# Fitting a minibinder to a charged and aromatic site on a nucleotidyltransferase

The site on this polymerase beta nucleotidyltransferase domain-containing protein, from candidate-phyla bacteria, poses a mixed chemical problem. Aromatic rings that favor burial share the surface with aspartates and arginines that need water or a polar partner. A binder has to cover the rings without stranding the charges.

Target sequence: MNKKPTIKQKDIQAIVKKIAENYKPEKIYLFGSFAWGKPTYDSDVDLFIIKQTNKDRLSRDIEVQRIIKGILPVDSLVYTPNEVESRLGLGDFFIQDIINKGKIIYERTT

Starting binder, a helical miniprotein of 91 residues: MSIDELIEFEEKLIRHFDYQDADGLQFALKELARGVASGDVEAALESVEKLKKFLELVEKSSAGASEELEKIFKKMYELIRKMREEVEKLQ

Predicted structure:
């Protein structure tokens, strides 16, 4: 216990389960170094969350961070389905990369 | 290193845009900072190139930009060039 624990896939899955249960998003992608890169000891877990909501960006971020409660170093982005569609229409290749190269780790069933 | 100036000018830039326009740029800058801090030259060089590409996307979406925005873009491109040179010297 003399060093920071390595973030494992099980740890990511547990946090995603908490977000799914308490925030009830449509879909969650894992992106960044844990999905397509080489995570280091200091890497944050990057989550892209698709949630139908009328709340502003800050409110979305606060809700998600309250659920996580600092258990893992997570950077989250919360977009609505319409915002994702709009950004893809604008040619936003950051969003394209997440959708095409990211890992779907949660998807709400109909 | 130029990374601190890049962070400063990114903050000036994003005041002119919706948060969503800036997310890719902010992510690329975070990855560059991580690569530099870890001494991973290959990752840092890749992040510098992505930062440039995201800056180009943001500039393209700002067609008809003000003189102020043009100055910020010019400075950021200069800093990206300097950052690439700094990272290359670490090889």
């Amino acid at each position: 216990m003399n060093k920071k624990p390595t973030i494992k896939q099980k740890d990511i899955q547990a946090i995603v389960k908490k977000i799914a249960e308490n925030y009830k998003p449509e879909k969650i992608y894992l992106f960044g170094s844990f999905a397509w890169g080489k995570p280091t000891y200091d890497s944050d877990v990057d989550l892209f969350i698709i949630k139908q909501t009328n709340k502003d960006r800050l409110s979305r971020d606060i809700e998600v961070q309250r659920i996580i409660k600092g258990i893992l170093p997570v950077d989250s982005l919360v977009y609505t389905p319409n915002e994702v569609e709009s950004r893809l229409g604008l040619g936003d290749f950051f969003i394209q990369d997440i959708i095409n190269k990211g890992k779907i780790i949660y998807e709400r069933t109909t | 290193m130029s990374i601190d100036e890049l962070i400063e000018f990114e903050e000036k830039l994003i005041r002119h845009f919706d948060y969503q326009d800036a997310d890719g740029l902010q992510f690329a800058l975070k990855e560059l900072a991580r690569g530099v801090a870890s001494g991973d030259v290959e990752a840092a060089l890749e992040s510098v190139e992505k930062l440039k590409k995201f800056l180009e996307l943001v500039e393209k979406s700002s067609a008809g930009a003000s003189e102020e925005l043009e100055k910020i873009f010019k400075k950021m491109y200069e800093l990206i060039r300097k950052m690439r040179e700094e990272v290359e010297k670490l090889q």

At the outset, binder helix 2 runs past the target's R57, Y79, R87, F31 and D46, while helix 3 lies against the target's F93 and F94. All structures and binding outcomes here are computed, and none has been measured. Each step makes its changes to the incumbent, the best design so far, and is compared with it.

## Step 1: F54Y

For the F54Y variant, we'd expect stronger binding than the starting design's. Both rings, on helix 3, rest against the target's F93 and F94, so the contacts don't explain the gain. The added hydroxyl may suit the acidic edge of this patch. F54Y is carried forward.

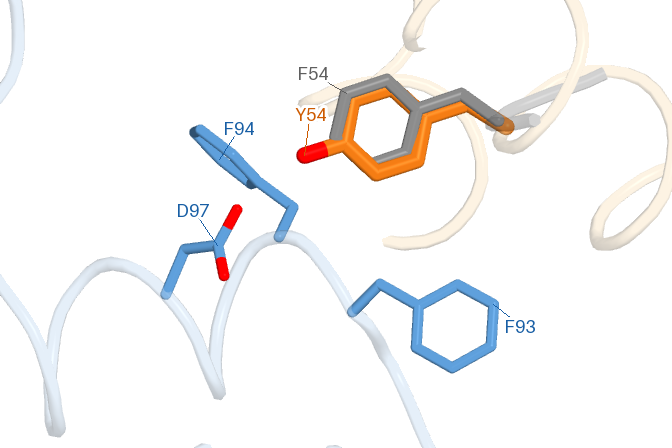
F54Y beside target F93, F94 and D97, with the old side chain gray, the new one orange and target residues blue. Only one of the repeated predictions is pictured each time, with dashes for its possible hydrogen bonds; a bond that most other predictions lack is treated as absent in the text.

## Step 2: K53Y/L57E

Modelling K53Y/L57E suggests roughly unchanged binding. On helix 3, Y53 lies against the target's F93 as the lysine does, and position 57 shifts from target D92 to F93. Target D97 trades a salt bridge with binder K50 for a hydrogen bond with Y54. The incumbent stays.

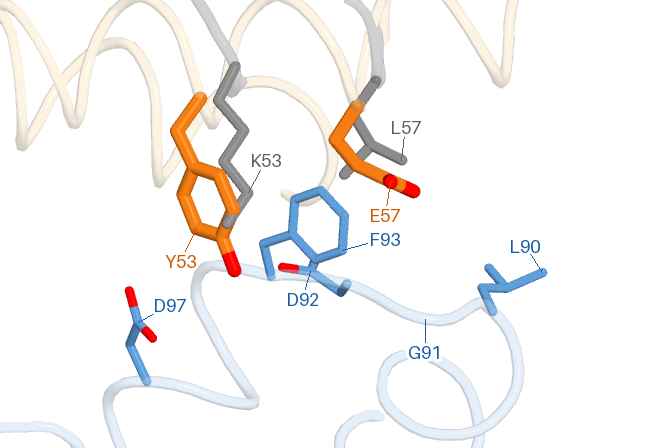
K53Y/L57E with target L90, G91, D92, F93 and D97.

## Step 3: D23L/K53W

Predicted affinity following D23L/K53W turns out far lower, and the model cannot place the binder reliably. In the incumbent, D23 on helix 2 forms a salt bridge with target R57 and a hydrogen bond with target Y79. Leucine can make neither, a plausible cause, though the bulky tryptophan may share the blame.

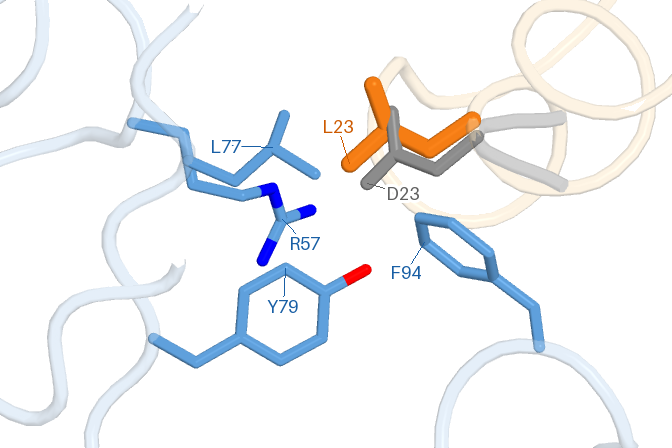
D23L with target R57, L77, Y79 and F94.

## Step 4: K53R

Introducing K53R leaves predicted affinity about where it was. Arginine leans on the target's F93 just as lysine does, presumably because either long side chain can cover the ring. The incumbent keeps K53.

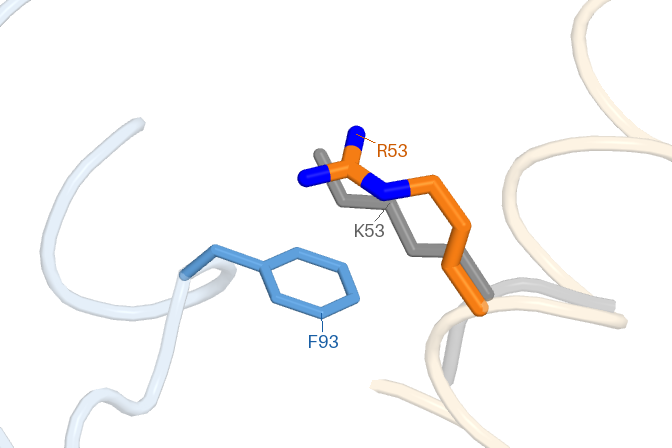
K53R with target F93.

## Step 5: Y19D/S61N

With Y19D/S61N, predicted binding goes up. D19 on helix 2 keeps the tyrosine's contact with target R57, and its negative charge may suit that arginine, although no salt bridge appears. Position 61 on helix 3 has no consistent partner before or after.

Binder F27 also gains contact with target D46, and Y54 replaces K50 as the partner of target D97. Neither change can be credited alone, and both are carried forward.

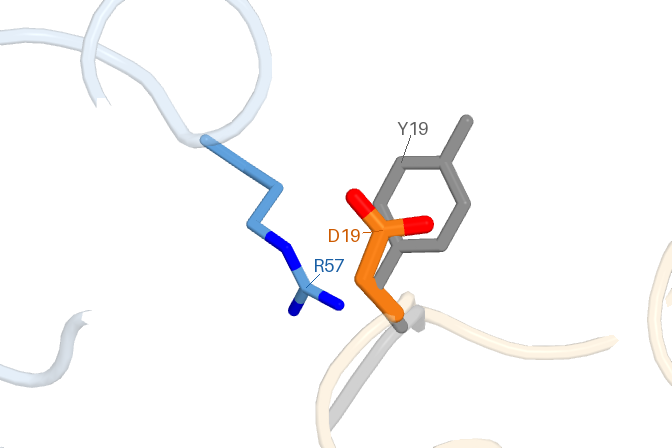
Y19D with target R57.

## Step 6: Q20F/K71E

For Q20F/K71E, we'd expect binding on par with the incumbent's. On helix 2, F20 keeps the glutamine's packing against target Y79, E83 and R87 and reaches R57, but gives up the hydrogen bond to E83. These effects may cancel. Position 71, on helix 4, stays off the interface. Neither change is kept.

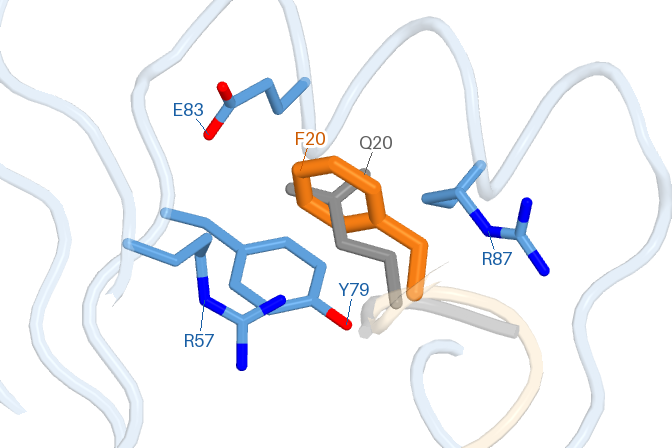
Q20F with target R57, Y79, E83 and R87.

## Step 7: D19S/Q20L

Modelling D19S/Q20L suggests poorer binding. S19 only grazes target R57, and L20 touches the same residues as F20 does, again without bonding to E83. The F27 contact with target D46 and the Y54 bond to target D97 also go. Since step 6 tolerates losing the E83 bond, removing D19 or leucine's smaller surface may matter more.

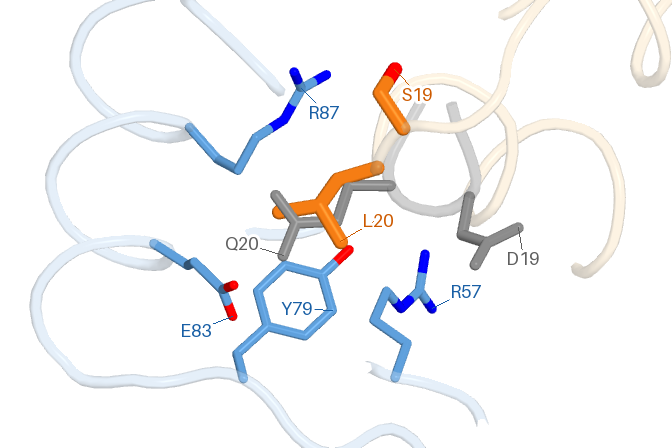
D19S/Q20L with target R57, Y79, E83 and R87.

## Step 8: Q20E/D23E

Computed affinity following Q20E/D23E turns out much lower. Both glutamates form salt bridges with target R57, but E20 also brings its negative charge close to target E83. Binder D19 loses R57, and F27 loses target D46. Charge repulsion and the longer side chain at 23 are both plausible causes.

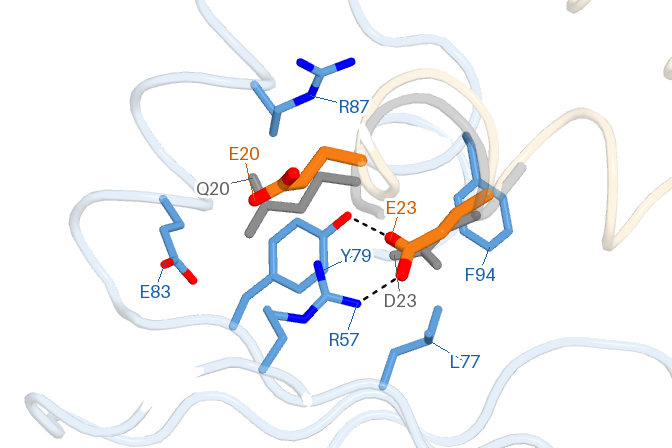
Q20E/D23E with target R57, L77, Y79, E83, R87 and F94.

## Step 9: F27A

Introducing F27A sharply decreases predicted affinity. From the middle of helix 2, F27 packs against target F31, G32, W36, D46 and F94, whereas alanine reaches only F94. This lone change shows that position 27 matters, probably because the ring fills a largely aromatic pocket that a methyl group leaves empty.

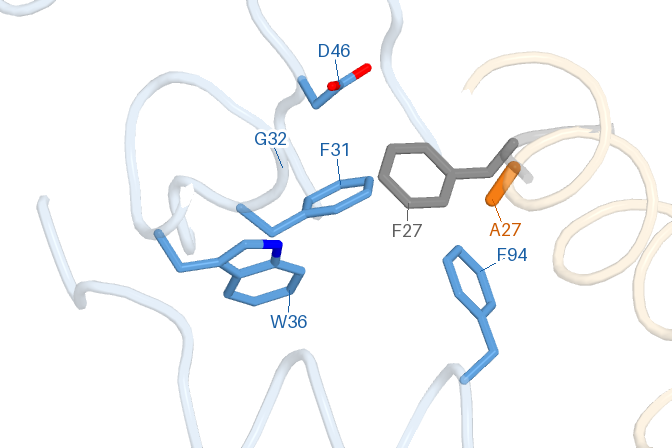
F27A with target F31, G32, W36, D46 and F94.

## Step 10: D23Y/K53Q

With D23Y/K53Q, predicted binding goes down. Y23 packs against target L77, Y79 and F94 but makes neither of the aspartate's polar bonds, while Q53 still covers target F93. Binder D18 picks up a salt bridge with target R57, which may partly offset the loss.

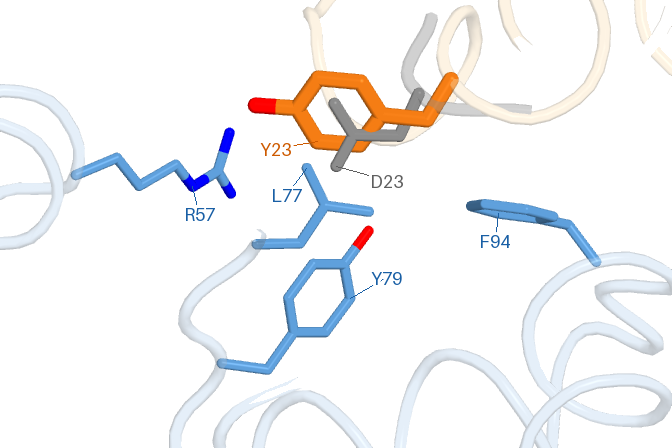
D23Y with target R57, L77, Y79 and F94.

## Step 11: R34K/S38A

For R34K/S38A, we'd expect binding much like the incumbent's. Near the end of helix 2, R34's packing on target S43 gives way to a glancing lysine contact with S43 and D44, and A38 drops a faint contact with target T40. These peripheral contacts seem to contribute little. The incumbent stays.

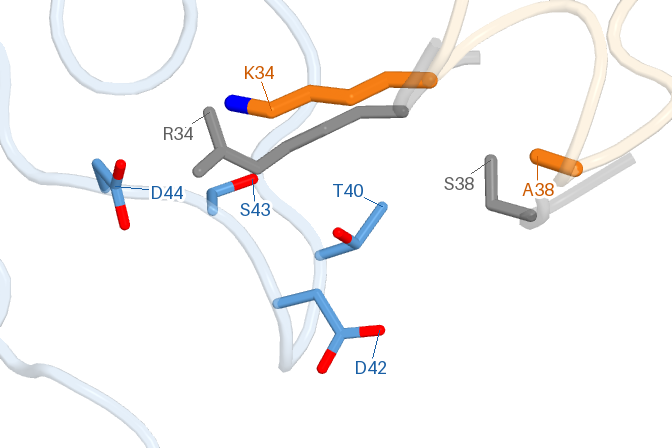
R34K/S38A with target T40, D42, S43 and D44.

## Step 12: D19Y/E31S

Modelling D19Y/E31S suggests far poorer binding. The restored tyrosine still touches target R57, S31 loses the glutamate's faint contact with target S33, and binder R34 leaves target S43. Such small shifts don't explain so large a drop. Two negative charges are removed, which may matter, but their effects can't be separated.

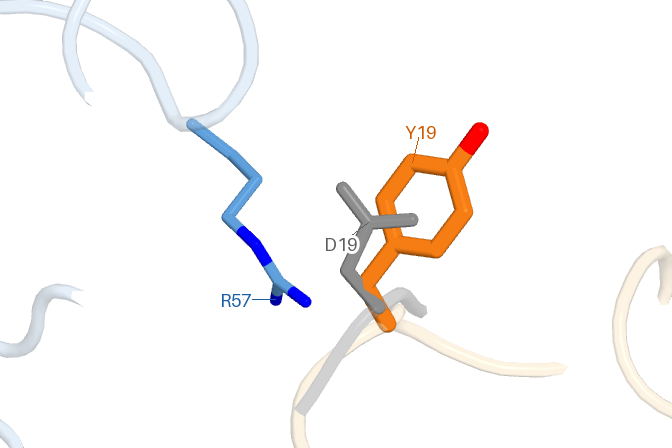
D19Y with target R57.

## Step 13: D23E/F27Y

Predicted affinity following D23E/F27Y turns out far lower. E23 retains the bonds to target R57 and Y79, but binder D19 again loses R57. Y27 keeps target F31 and F94 while losing G32, W36 and D46. The pocket may lack room for a hydroxyl, though D23E could account for the drop.

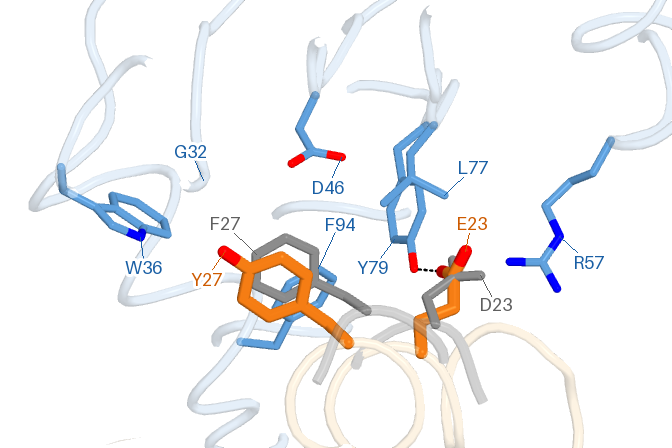
D23E/F27Y with target G32, W36, D46, R57, L77, Y79 and F94.

## Step 14: D23E/R34K

Introducing D23E/R34K greatly decreases predicted affinity. K34 only brushes target D42, S43 and D44, and it is tolerated in step 11, so suspicion falls on D23E. Although E23 keeps its polar bonds, D19 loses target R57 and F27 loses target D46, as in every D23E variant. The extra methylene may push helix 2 out of position.

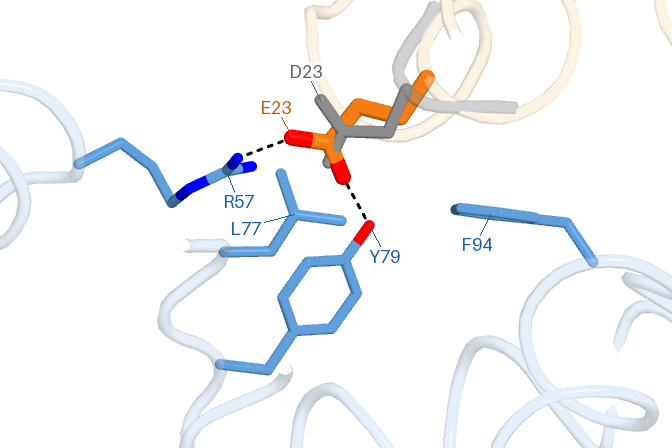
D23E with target R57, L77, Y79 and F94.

## Step 15: D23K

With D23K, predicted binding goes down steeply. Lysine still packs against target L77 and F94 but loses the bonds to R57 and Y79, putting a positive charge where the arginine's partner was. Binder D18 and D19 form salt bridges with R57 instead, apparently without making up the loss.

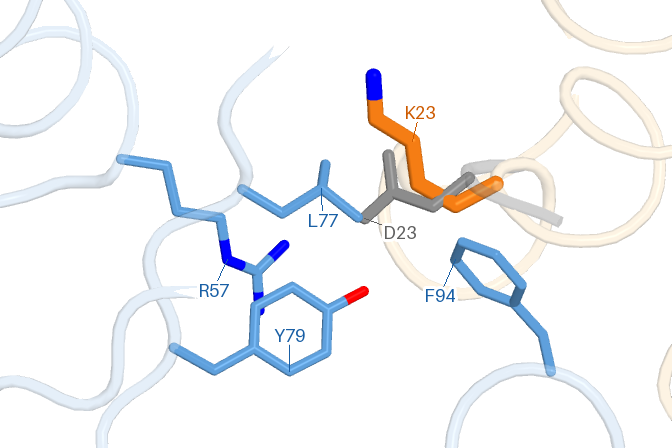
D23K with target R57, L77, Y79 and F94.

## Step 16: A37K/D40S

For A37K/D40S, we'd expect stronger binding than the incumbent's. A37, late in helix 2, has no steady partner, whereas K37 forms a salt bridge with target D42. In the following loop, S40 drops the aspartate's faint contact with target K38. Binder Y54 moves its hydrogen bond from target D97 to D92, and L57 gains F93, while D23 loses F94 and F27 loses D46.

A more positive surface beside this acidic loop plausibly helps, though neither change is tested alone. Both are kept.

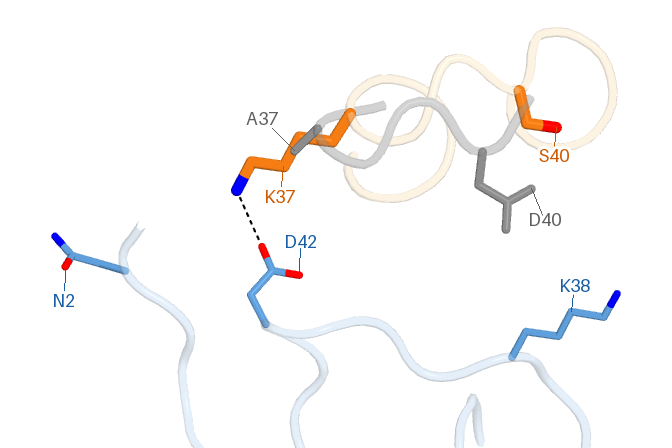
A37K/D40S with target N2, K38 and D42.

## The resulting design

The overall best design carries Y19D/A37K/D40S/F54Y/S61N. It is predicted to bind far better than the starting design, with a confidently modelled interface in which N61 now hydrogen-bonds to the backbone of target L90.

Final binder sequence: MSIDELIEFEEKLIRHFDDQDADGLQFALKELARGVKSGSVEAALESVEKLKKYLELVEKNSAGASEELEKIFKKMYELIRKMREEVEKLQ

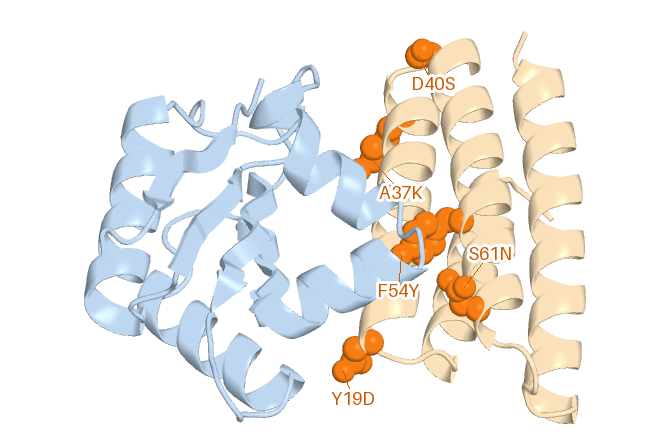
The final complex, with the target pale blue, the binder pale orange and side chains that differ from the start as orange spheres.

## What this target wants

The predictions favor two anchors on binder helix 2: a short aspartate at 23, bonded to target R57 and Y79, and a phenylalanine at 27, seated among target F31, G32, W36 and F94. On helix 3 they favor tyrosine at 54, which covers target F93 and F94 and offers a hydroxyl to a nearby aspartate.

Around this core, the best model pairs opposite charges: binder D21 with target R87, K30 with D46 and D75, K37 with D42, and K50 with D97. Only K37 among these comes from a tested change. Aspartate at 19 and serine at 40 also look favorable, each as part of a pair. Positions 20, 34, 53 and 57 appear to allow some variety.

The predictions argue against shrinking F27 or replacing D23, even with glutamate. With less certainty, they also disfavor a hydroxyl on the ring at 27, an acid at 20 beside target E83, and removing the acids at 19 and 31 together.